A binder to this site on the bacterial sulfite reductase subunit gamma has to satisfy a chemically mixed surface. Acidic and small polar side chains lie among aliphatic ones, on helices and on loops whose backbone offers hydrogen bonds. The problem is to cover the nonpolar parts without leaving polar groups buried and unpaired.

The target sequence was: MKAQTLNVGSLTGDEGYLLDPTDWNESIAETFAAEENIVLGEEHWRVIRFVREWYNEHGVAPSSRDAVIFMKNSGAPRNRLFELFPYGYVQQVCKISGMKKPRSWSTG

The starting binder was a nanobody with this sequence: QLQLVESGGGLVQAGGSMRLSCAASRNDDISLMGWHRQAPGKQRELVAKILNDGTRYADSVKGRFTISRDNTKNTVYLQMNSLKVEDTAVYYCAAYVRGRIPPYWGQGTQVTVSS

Predicted structure:
């Protein structure tokens, strides 16, 4: 008997973000991206890897400004991040990259 | 419980064409579908994937291979033109079901391109 699939909902909170970023894998990223109607390509994966590497180093997700700077430093055209993830940094980039939901976007 | 059945593989001469098919046993919440391949001694690699009308291709097959999907039959196709010996591999179908991991995989179909 082959192992059954896992319902990703068992790993997420009410808003659909992973509860524990260490549960993330590439299949979760593909599943979340497909729900956002995004077919992940090489450029998407560069952003995702940047977010994951940042989290591994700092213990928190990078800001949207950090991601924009990353894209600029990689030679990407202006606005490329929005072209890749049209509905925003938190809803798409952070979620697909397996980050926790932020408590609030811009408050302390 | 979802089963993927690949068909259409076989032997073909370089420069020829071949069409692979992958039929899913059910139509429930299948989202992303795609094709991967594994050549002898190499790691499995993405060939093409499709979600609705959005597609992605490996650079090595762009312009030669076309992925398409028949939504009424839960079937994905890979049209392979201008085949090269380097395309020789076992081709695997993959399908994601919404909200679930890992994706389902077929058993694979052999494509052999002779010079």
């Amino acid at each position: 008997m082959k192992a059954q699939t896992l319902n990703v909902g068992s790993l997420t909170g009410d808003e659909g973000y992973l509860l524990d970023p260490t549960d993330w894998n590439e299949s979760i990223a593909e599943t979340f991206a497909a729900e956002e109607n995004i077919v992940l390509g090489e450029e998407h994966w560069r952003v995702i890897r940047f977010v994951r590497e940042w989290y591994n180093e700092h213990g928190v997700a990078p800001s949207s400004r950090d991601a924009v700077i990353f894209m600029k430093n990689s030679g990407a055209p202006r606005n490329r991040l929005f072209e890749l993830f049209p509905y925003g940094y938190v809803q798409q980039v952070c979620k697909i990259s397996g980050m926790k939901k932020p408590r609030s976007w811009s408050t302390g | 419980q979802l089963q993927l059945v690949e068909s259409g593989g076989g032997l073909v001469q370089a420069g020829g064409s071949m069409r692979l098919s992958c039929a899913a046993s059910r139509n429930d919440d299948i989202s992303l579908m795609g094709w991967h391949r594994q050549a002898p001694g190499k790691q499995r690699e993405l060939v093409a994937k499709i979600l609705n009308d959005g597609t992605r291709y490996a650079d090595s097959v762009k312009g030669r291979f076309t992925i398409s999907r028949d939504n009424t039959k839960n079937t994905v196709y890979l049209q392979m033109n201008s085949l090269k010996v380097e395309d020789t591999a076992v081709y695997y179908c993959a399908a994601y079901v919404r909200g679930r991991i890992p994706p389902y995989w077929g058993q694979g179909t052999q494509v052999t391109v002779s010079s």

Nothing here was measured: the structures were predicted, and each effect came from comparing how a model rated the interfaces. Residues are numbered sequentially along each chain, without an antibody numbering scheme.

In the starting model, the binder's CDR3 ran along the target's N-terminal segment, with G99 and I101 making backbone hydrogen bonds to target V8 and L6. CDR2 lay against the target from A34 to G41, and its K49 formed a salt bridge with target E30. Each variant made one replacement in the baseline, meaning the best design up to that point.

The first variant, Y96R, changed a CDR3 tyrosine that rested against target S27 and E30. Computed binding went down sharply, and the tyrosine stayed. The model could not place the variant reliably, so there were no new contacts to read. Arginine might seem a natural partner for a glutamate, but the flat packing surface of the ring probably mattered more than an added charge.

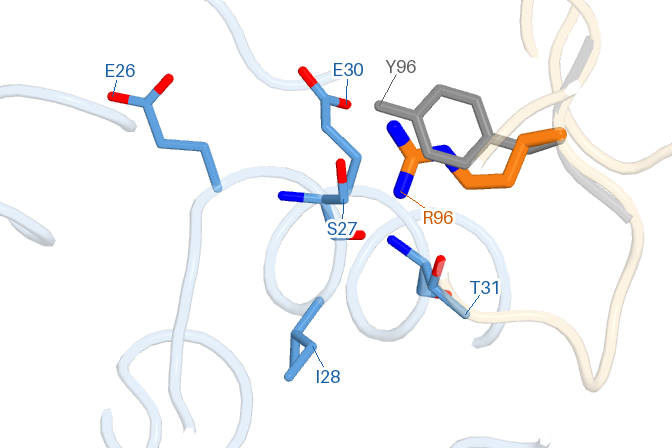
Y96R overlaid on the baseline pose, with the old side chain in gray, the new one in orange and target residues, including S27 and E30, in blue. Each close-up shows one of several predicted models, with close polar atoms joined by dashes; the discussion ignores those that don't recur across predictions.

Further along CDR3, P102D replaced a proline in contact with target T5. This was predicted to destabilize the complex severely, and no dependable binding geometry emerged. Proline restricts the backbone, so its removal may have loosened the loop right beside I101.

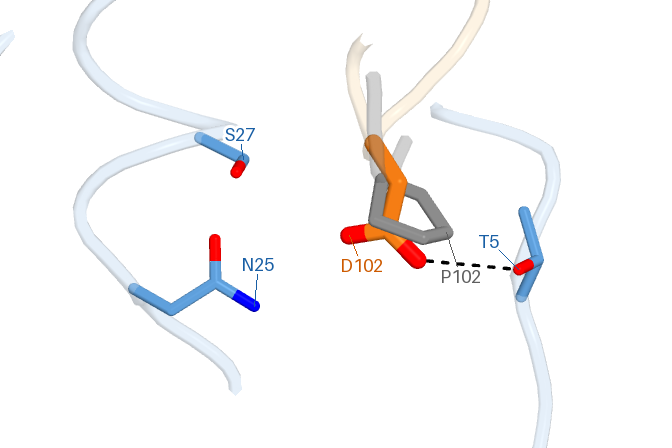
P102D beside target T5, N25 and S27.

In CDR1, L32H put a histidine where a leucine had only grazed target E30 and V39. By the model, the variant was far less likely to bind, and its position on the target was uncertain. Such light contacts hardly explain the loss, though the leucine may have supported neighboring binder side chains.

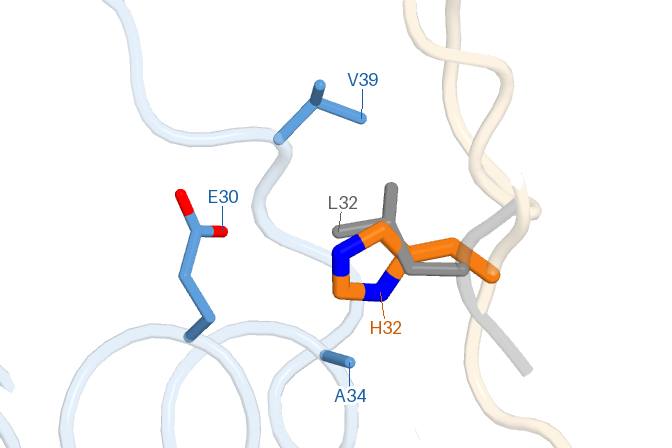
L32H superimposed on the baseline pose, near target E30, A34 and V39.

P103A changed the adjacent CDR3 proline, which made only glancing contact with target S27. The modelled interaction became much weaker, with no well-defined docking. Since little direct contact was at stake, a change in loop conformation seemed the likelier cause.

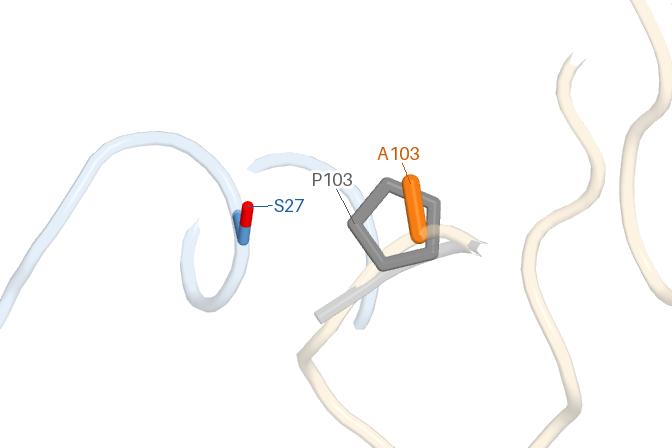
P103A placed on the baseline pose, with target S27.

The CDR2 leucine replaced in L51S sat against target A34, N37 and V39. Serine there was computed to be strongly unfavorable, and the arrangement of the complex was left in doubt. A small hydroxyl side chain presumably could not cover the alanine and valine as leucine had.

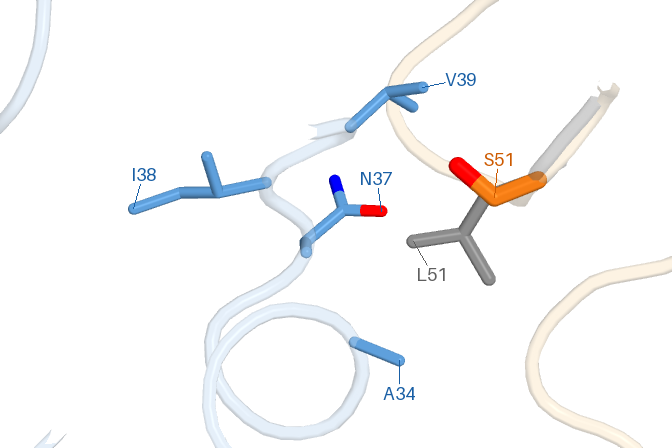
L51S overlaid on the baseline pose, among target A34, N37, I38 and V39.

P103D put an aspartate in place of the binder proline that brushed target S27. Computed binding fell steeply, and the model gave no trustworthy placement. A negative charge may be unwelcome near this acidic surface, but neutral alanine had also done badly, which pointed to the missing proline as the shared cause.

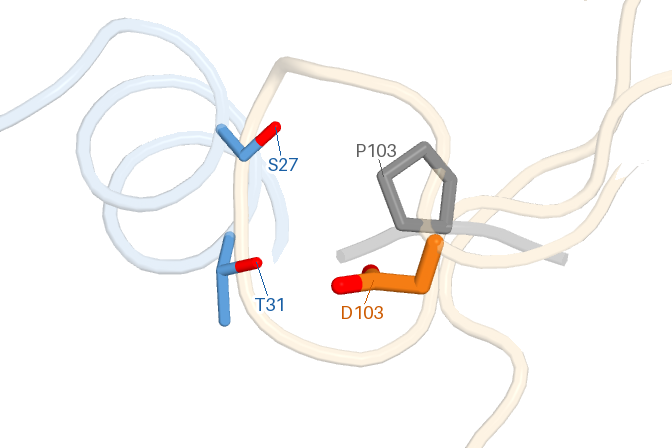
P103D on the baseline pose, near target S27 and T31.

R56F replaced a CDR2 arginine that hydrogen-bonded to the backbone of target V39 and lay along V39, L40 and G41. The modelled interaction got stronger, and this variant became the baseline. The phenylalanine rested only on G41, so the gain came despite a lost hydrogen bond and a narrower set of contacts. Glycine leaves its backbone exposed, and an aromatic ring may have covered that flat spot at less cost than a long, flexible, well-solvated arginine.

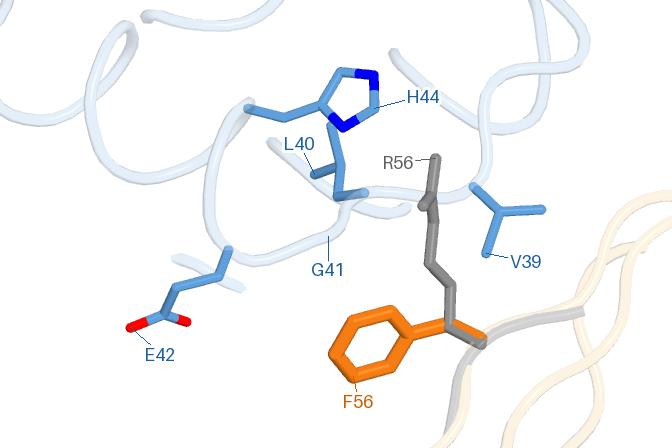
R56F with target V39, L40, G41 and E42.

With F56 in place, P102Q exchanged the binder proline against target T5 for a glutamine. The replacement was computed to be highly unfavorable and yielded no reliable view of the interface. Glutamine is neutral, so charge alone was unlikely to explain the earlier result with aspartate.

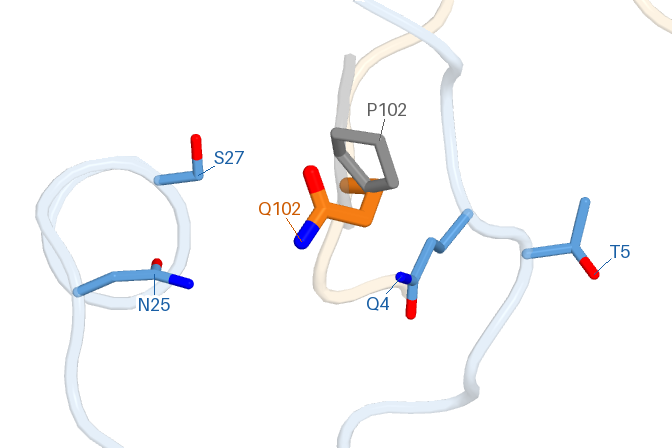
P102Q near target Q4, T5, N25 and S27.

P102S tried a small polar residue at that same contact with target T5. Again computed binding dropped a long way, and the binder could not be positioned with confidence. Serine needs little room, which argued against crowding as the common problem.

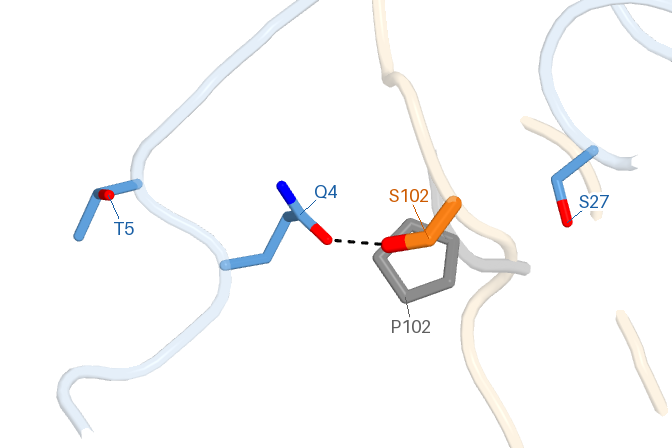
P102S alongside target Q4, T5 and S27.

R98L removed a CDR3 arginine that just reached target E35. The model judged this variant much less likely to bind and did not settle on a bound structure. The faint contact does not account for so large an effect. Longer-range attraction to the acidic target, or a role within the loop, may have been lost.

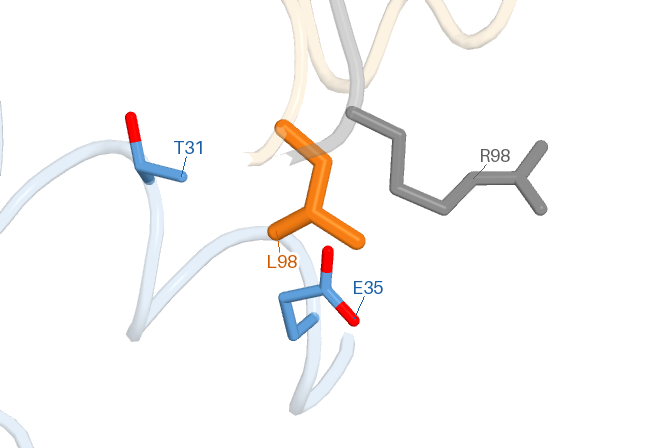
R98L superimposed on the baseline pose, with target T31 and E35.

L51Y brought a large aromatic side chain to the binder position that covered target A34, N37 and V39. It was predicted to destabilize the complex greatly, leaving no contacts that could be trusted. Together with the serine result, this suggested a spot that needed nonpolar bulk of about the size and shape of leucine.

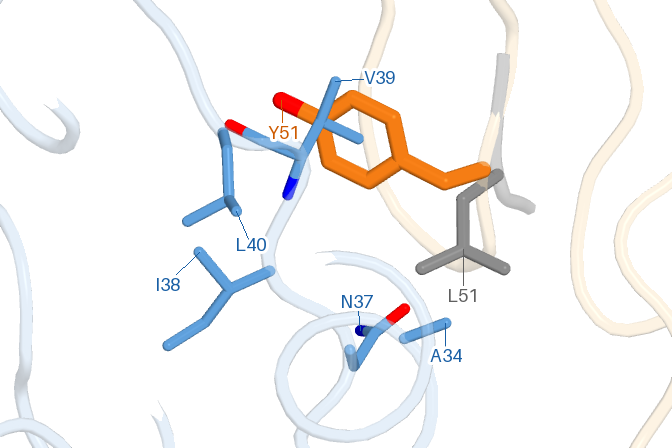
L51Y overlaid on the baseline pose, with target A34, N37, V39 and their neighbors.

L32Y changed the CDR1 leucine, which in the current baseline leaned on target E30. The modelled interaction weakened markedly, and the docking became uncertain. Histidine and tyrosine both have flat rings bearing polar groups, and perhaps neither fitted a space suited to a branched aliphatic chain.

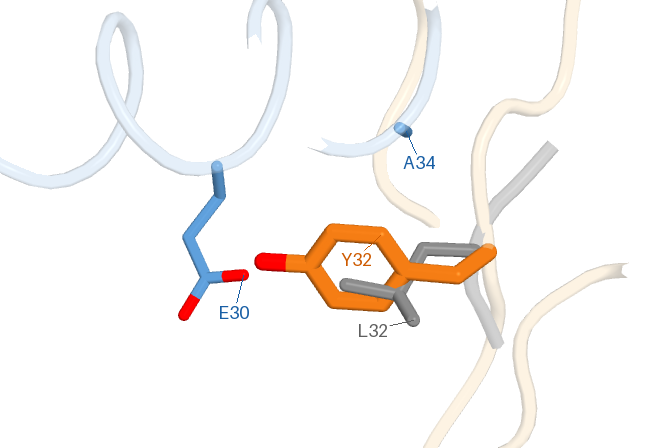
L32Y placed on the baseline pose, beside target E30 and A34.

G99I added a side chain to the CDR3 glycine whose backbone paired with that of target V8. Computed binding went far down, with no credible bound geometry. Glycine can adopt backbone angles that a β-branched residue cannot, so isoleucine may have distorted the pairing or simply lacked room.

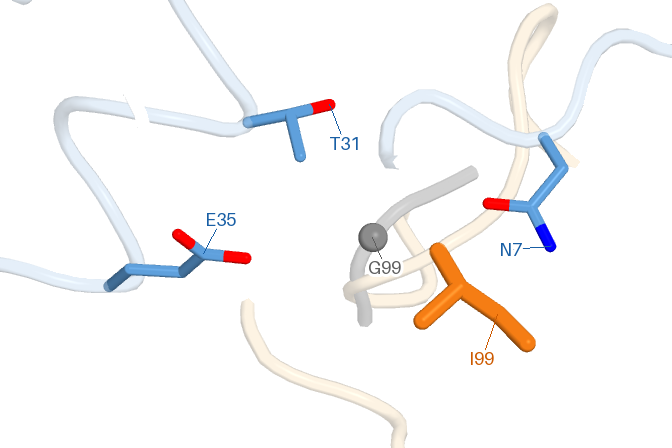
G99I with target N7, T31 and E35.

P102I offered a hydrophobic substitute for the binder proline touching target T5. This too was computed to be very unfavorable, and the binding mode was unresolved. Acidic, polar, small and nonpolar residues had now all fared poorly here, so the constraint that proline puts on the backbone was the most plausible requirement.

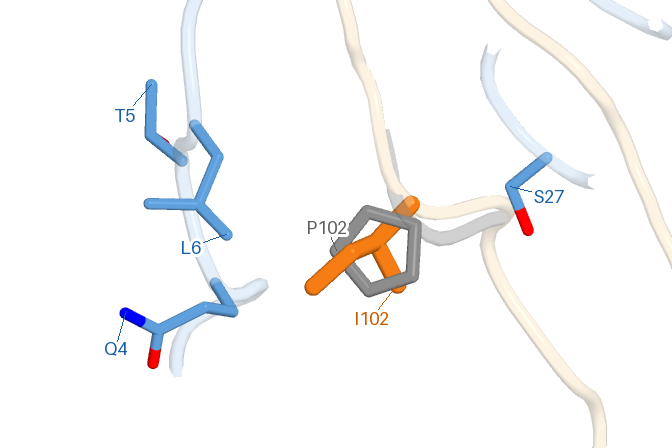
P102I near target Q4, T5, L6 and S27.

R100Y replaced a CDR3 arginine that lay across target T5, L6 and N7. It hydrogen-bonded to both the side chain and the backbone of T5, while its own backbone bonded to target T31. The replacement was predicted to stabilize the complex and was carried forward with F56 as the new baseline. Tyrosine kept the packing across T5, L6 and N7 without those hydrogen bonds, and binder Y96 gained a hydrogen bond to target S27. Covering this segment apparently mattered more than the arginine's polar contacts, and a small adjustment of the loop may have helped.

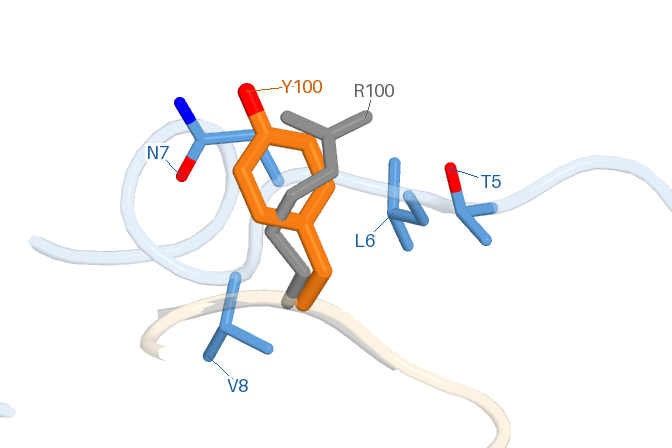
R100Y against target T5, L6, N7 and V8.

On this baseline, L51H substituted histidine for the leucine over target A34, N37 and V39. Computed binding went down, and the leucine was retained. Histidine still touched A34 and made a hydrogen bond to its backbone, but it lost N37 and V39, and binder Y100 lost contact with target T5. The new bond seemingly did not repay the loss of leucine's broader nonpolar fit.

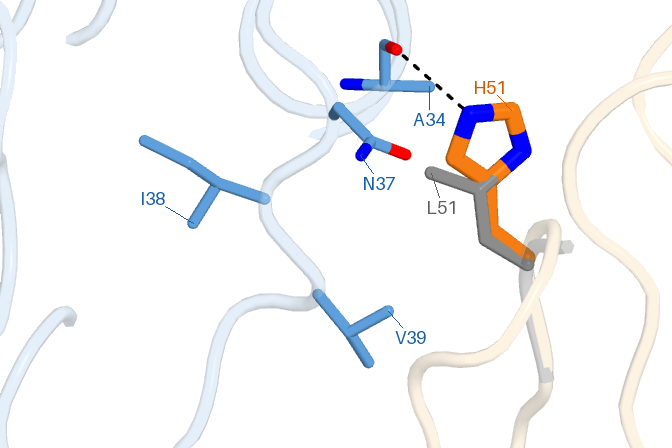
L51H among target A34, N37, I38 and V39.

Next door in CDR2, N52L replaced an asparagine that hydrogen-bonded to target N37. The variant was less likely to bind, by the model. Leucine only skimmed N37, and binder Y100 again came away from target T5. The two side chains are similar in shape, so the missing amide was the probable cause.

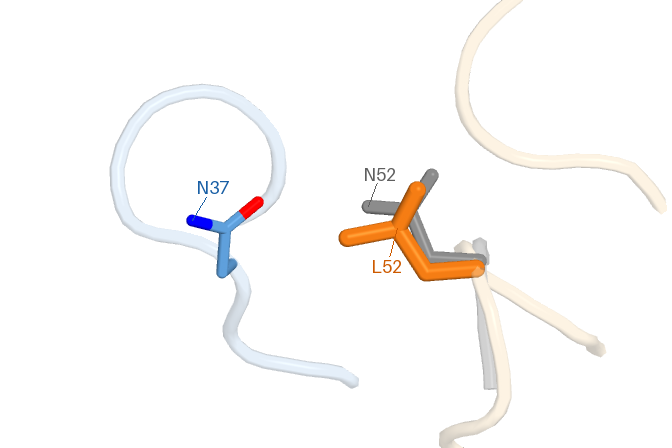
N52L beside target N37.

N52A cut the same binder asparagine, the partner of target N37, back to a methyl group. The modelled interaction got much weaker. Alanine made no consistent contact with the target, although binder L51 picked up a contact with target I38. Losing both the hydrogen bond and the reach of the side chain may explain why this cost more than leucine did.

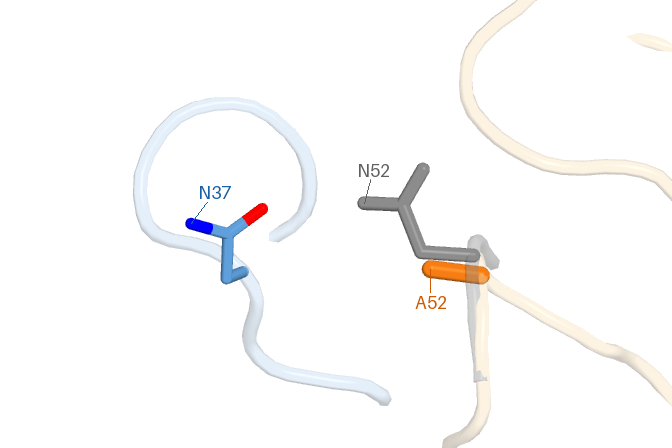
N52A with target N37.

Y100L exchanged the binder tyrosine spanning target T5, L6 and N7 for a leucine. Computed binding was essentially unchanged, and the baseline kept its tyrosine. Leucine held on to T5 and N7 but not L6, and binder Y104 lost its contact with T5. An aromatic ring therefore seemed dispensable, provided an uncharged side chain of some bulk covered the segment.

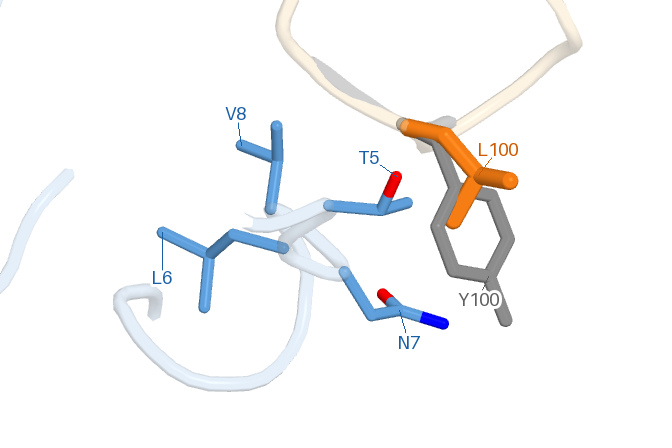
Y100L against target T5, L6, N7 and V8.

The best design overall was R56F/R100Y. By the model it was far more likely to bind than the starting nanobody, and its interface was predicted with confidence.

Its sequence was: QLQLVESGGGLVQAGGSMRLSCAASRNDDISLMGWHRQAPGKQRELVAKILNDGTFYADSVKGRFTISRDNTKNTVYLQMNSLKVEDTAVYYCAAYVRGYIPPYWGQGTQVTVSS

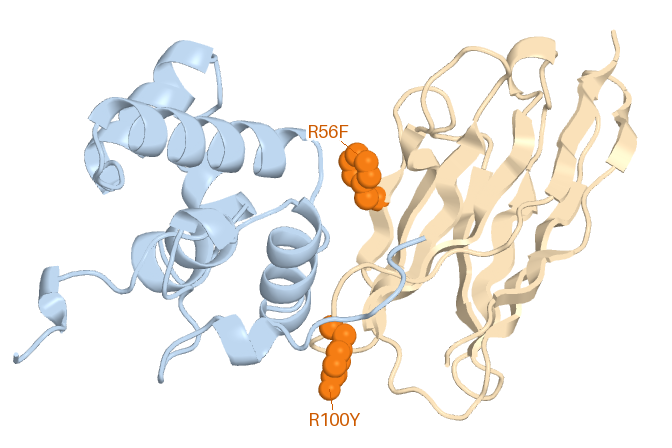
The whole final complex, with the target in pale blue, the binder in pale orange and the side chains changed by R56F/R100Y as orange spheres.

Taken together, the predictions favored a binder that held the target's N-terminal segment with CDR3 and the region from A34 to G41 with CDR2. In CDR3, they favored glycine at 99 for the backbone pairing with target V8, tyrosine at 96 against target S27 and E30, and tyrosine or leucine at 100 over target T5 and N7. Binder P102, P103 and R98 were worth keeping despite their sparse contacts, the prolines probably because they set the shape of the loop.

Elsewhere on the binder, the model preferred leucine at 51 over target A34 and V39, an asparagine at 52 to bond with target N37, phenylalanine at 56 on target G41, and leucine at 32 beside target E30. Binder K49 kept its salt bridge to E30, I101 its backbone pairing and packing, and Y104 its contact with T5, but none of these was varied, so their importance was inferred from structure alone.

The changes to avoid, by these predictions, were replacing the glycine or prolines of CDR3, putting polar rings at 32 or 51, shrinking 51 to serine, and removing the amide at 52. Nor did the target's acidity make arginine a safe choice: at 56, 96 and 100, an uncharged packing side chain was computed to do better.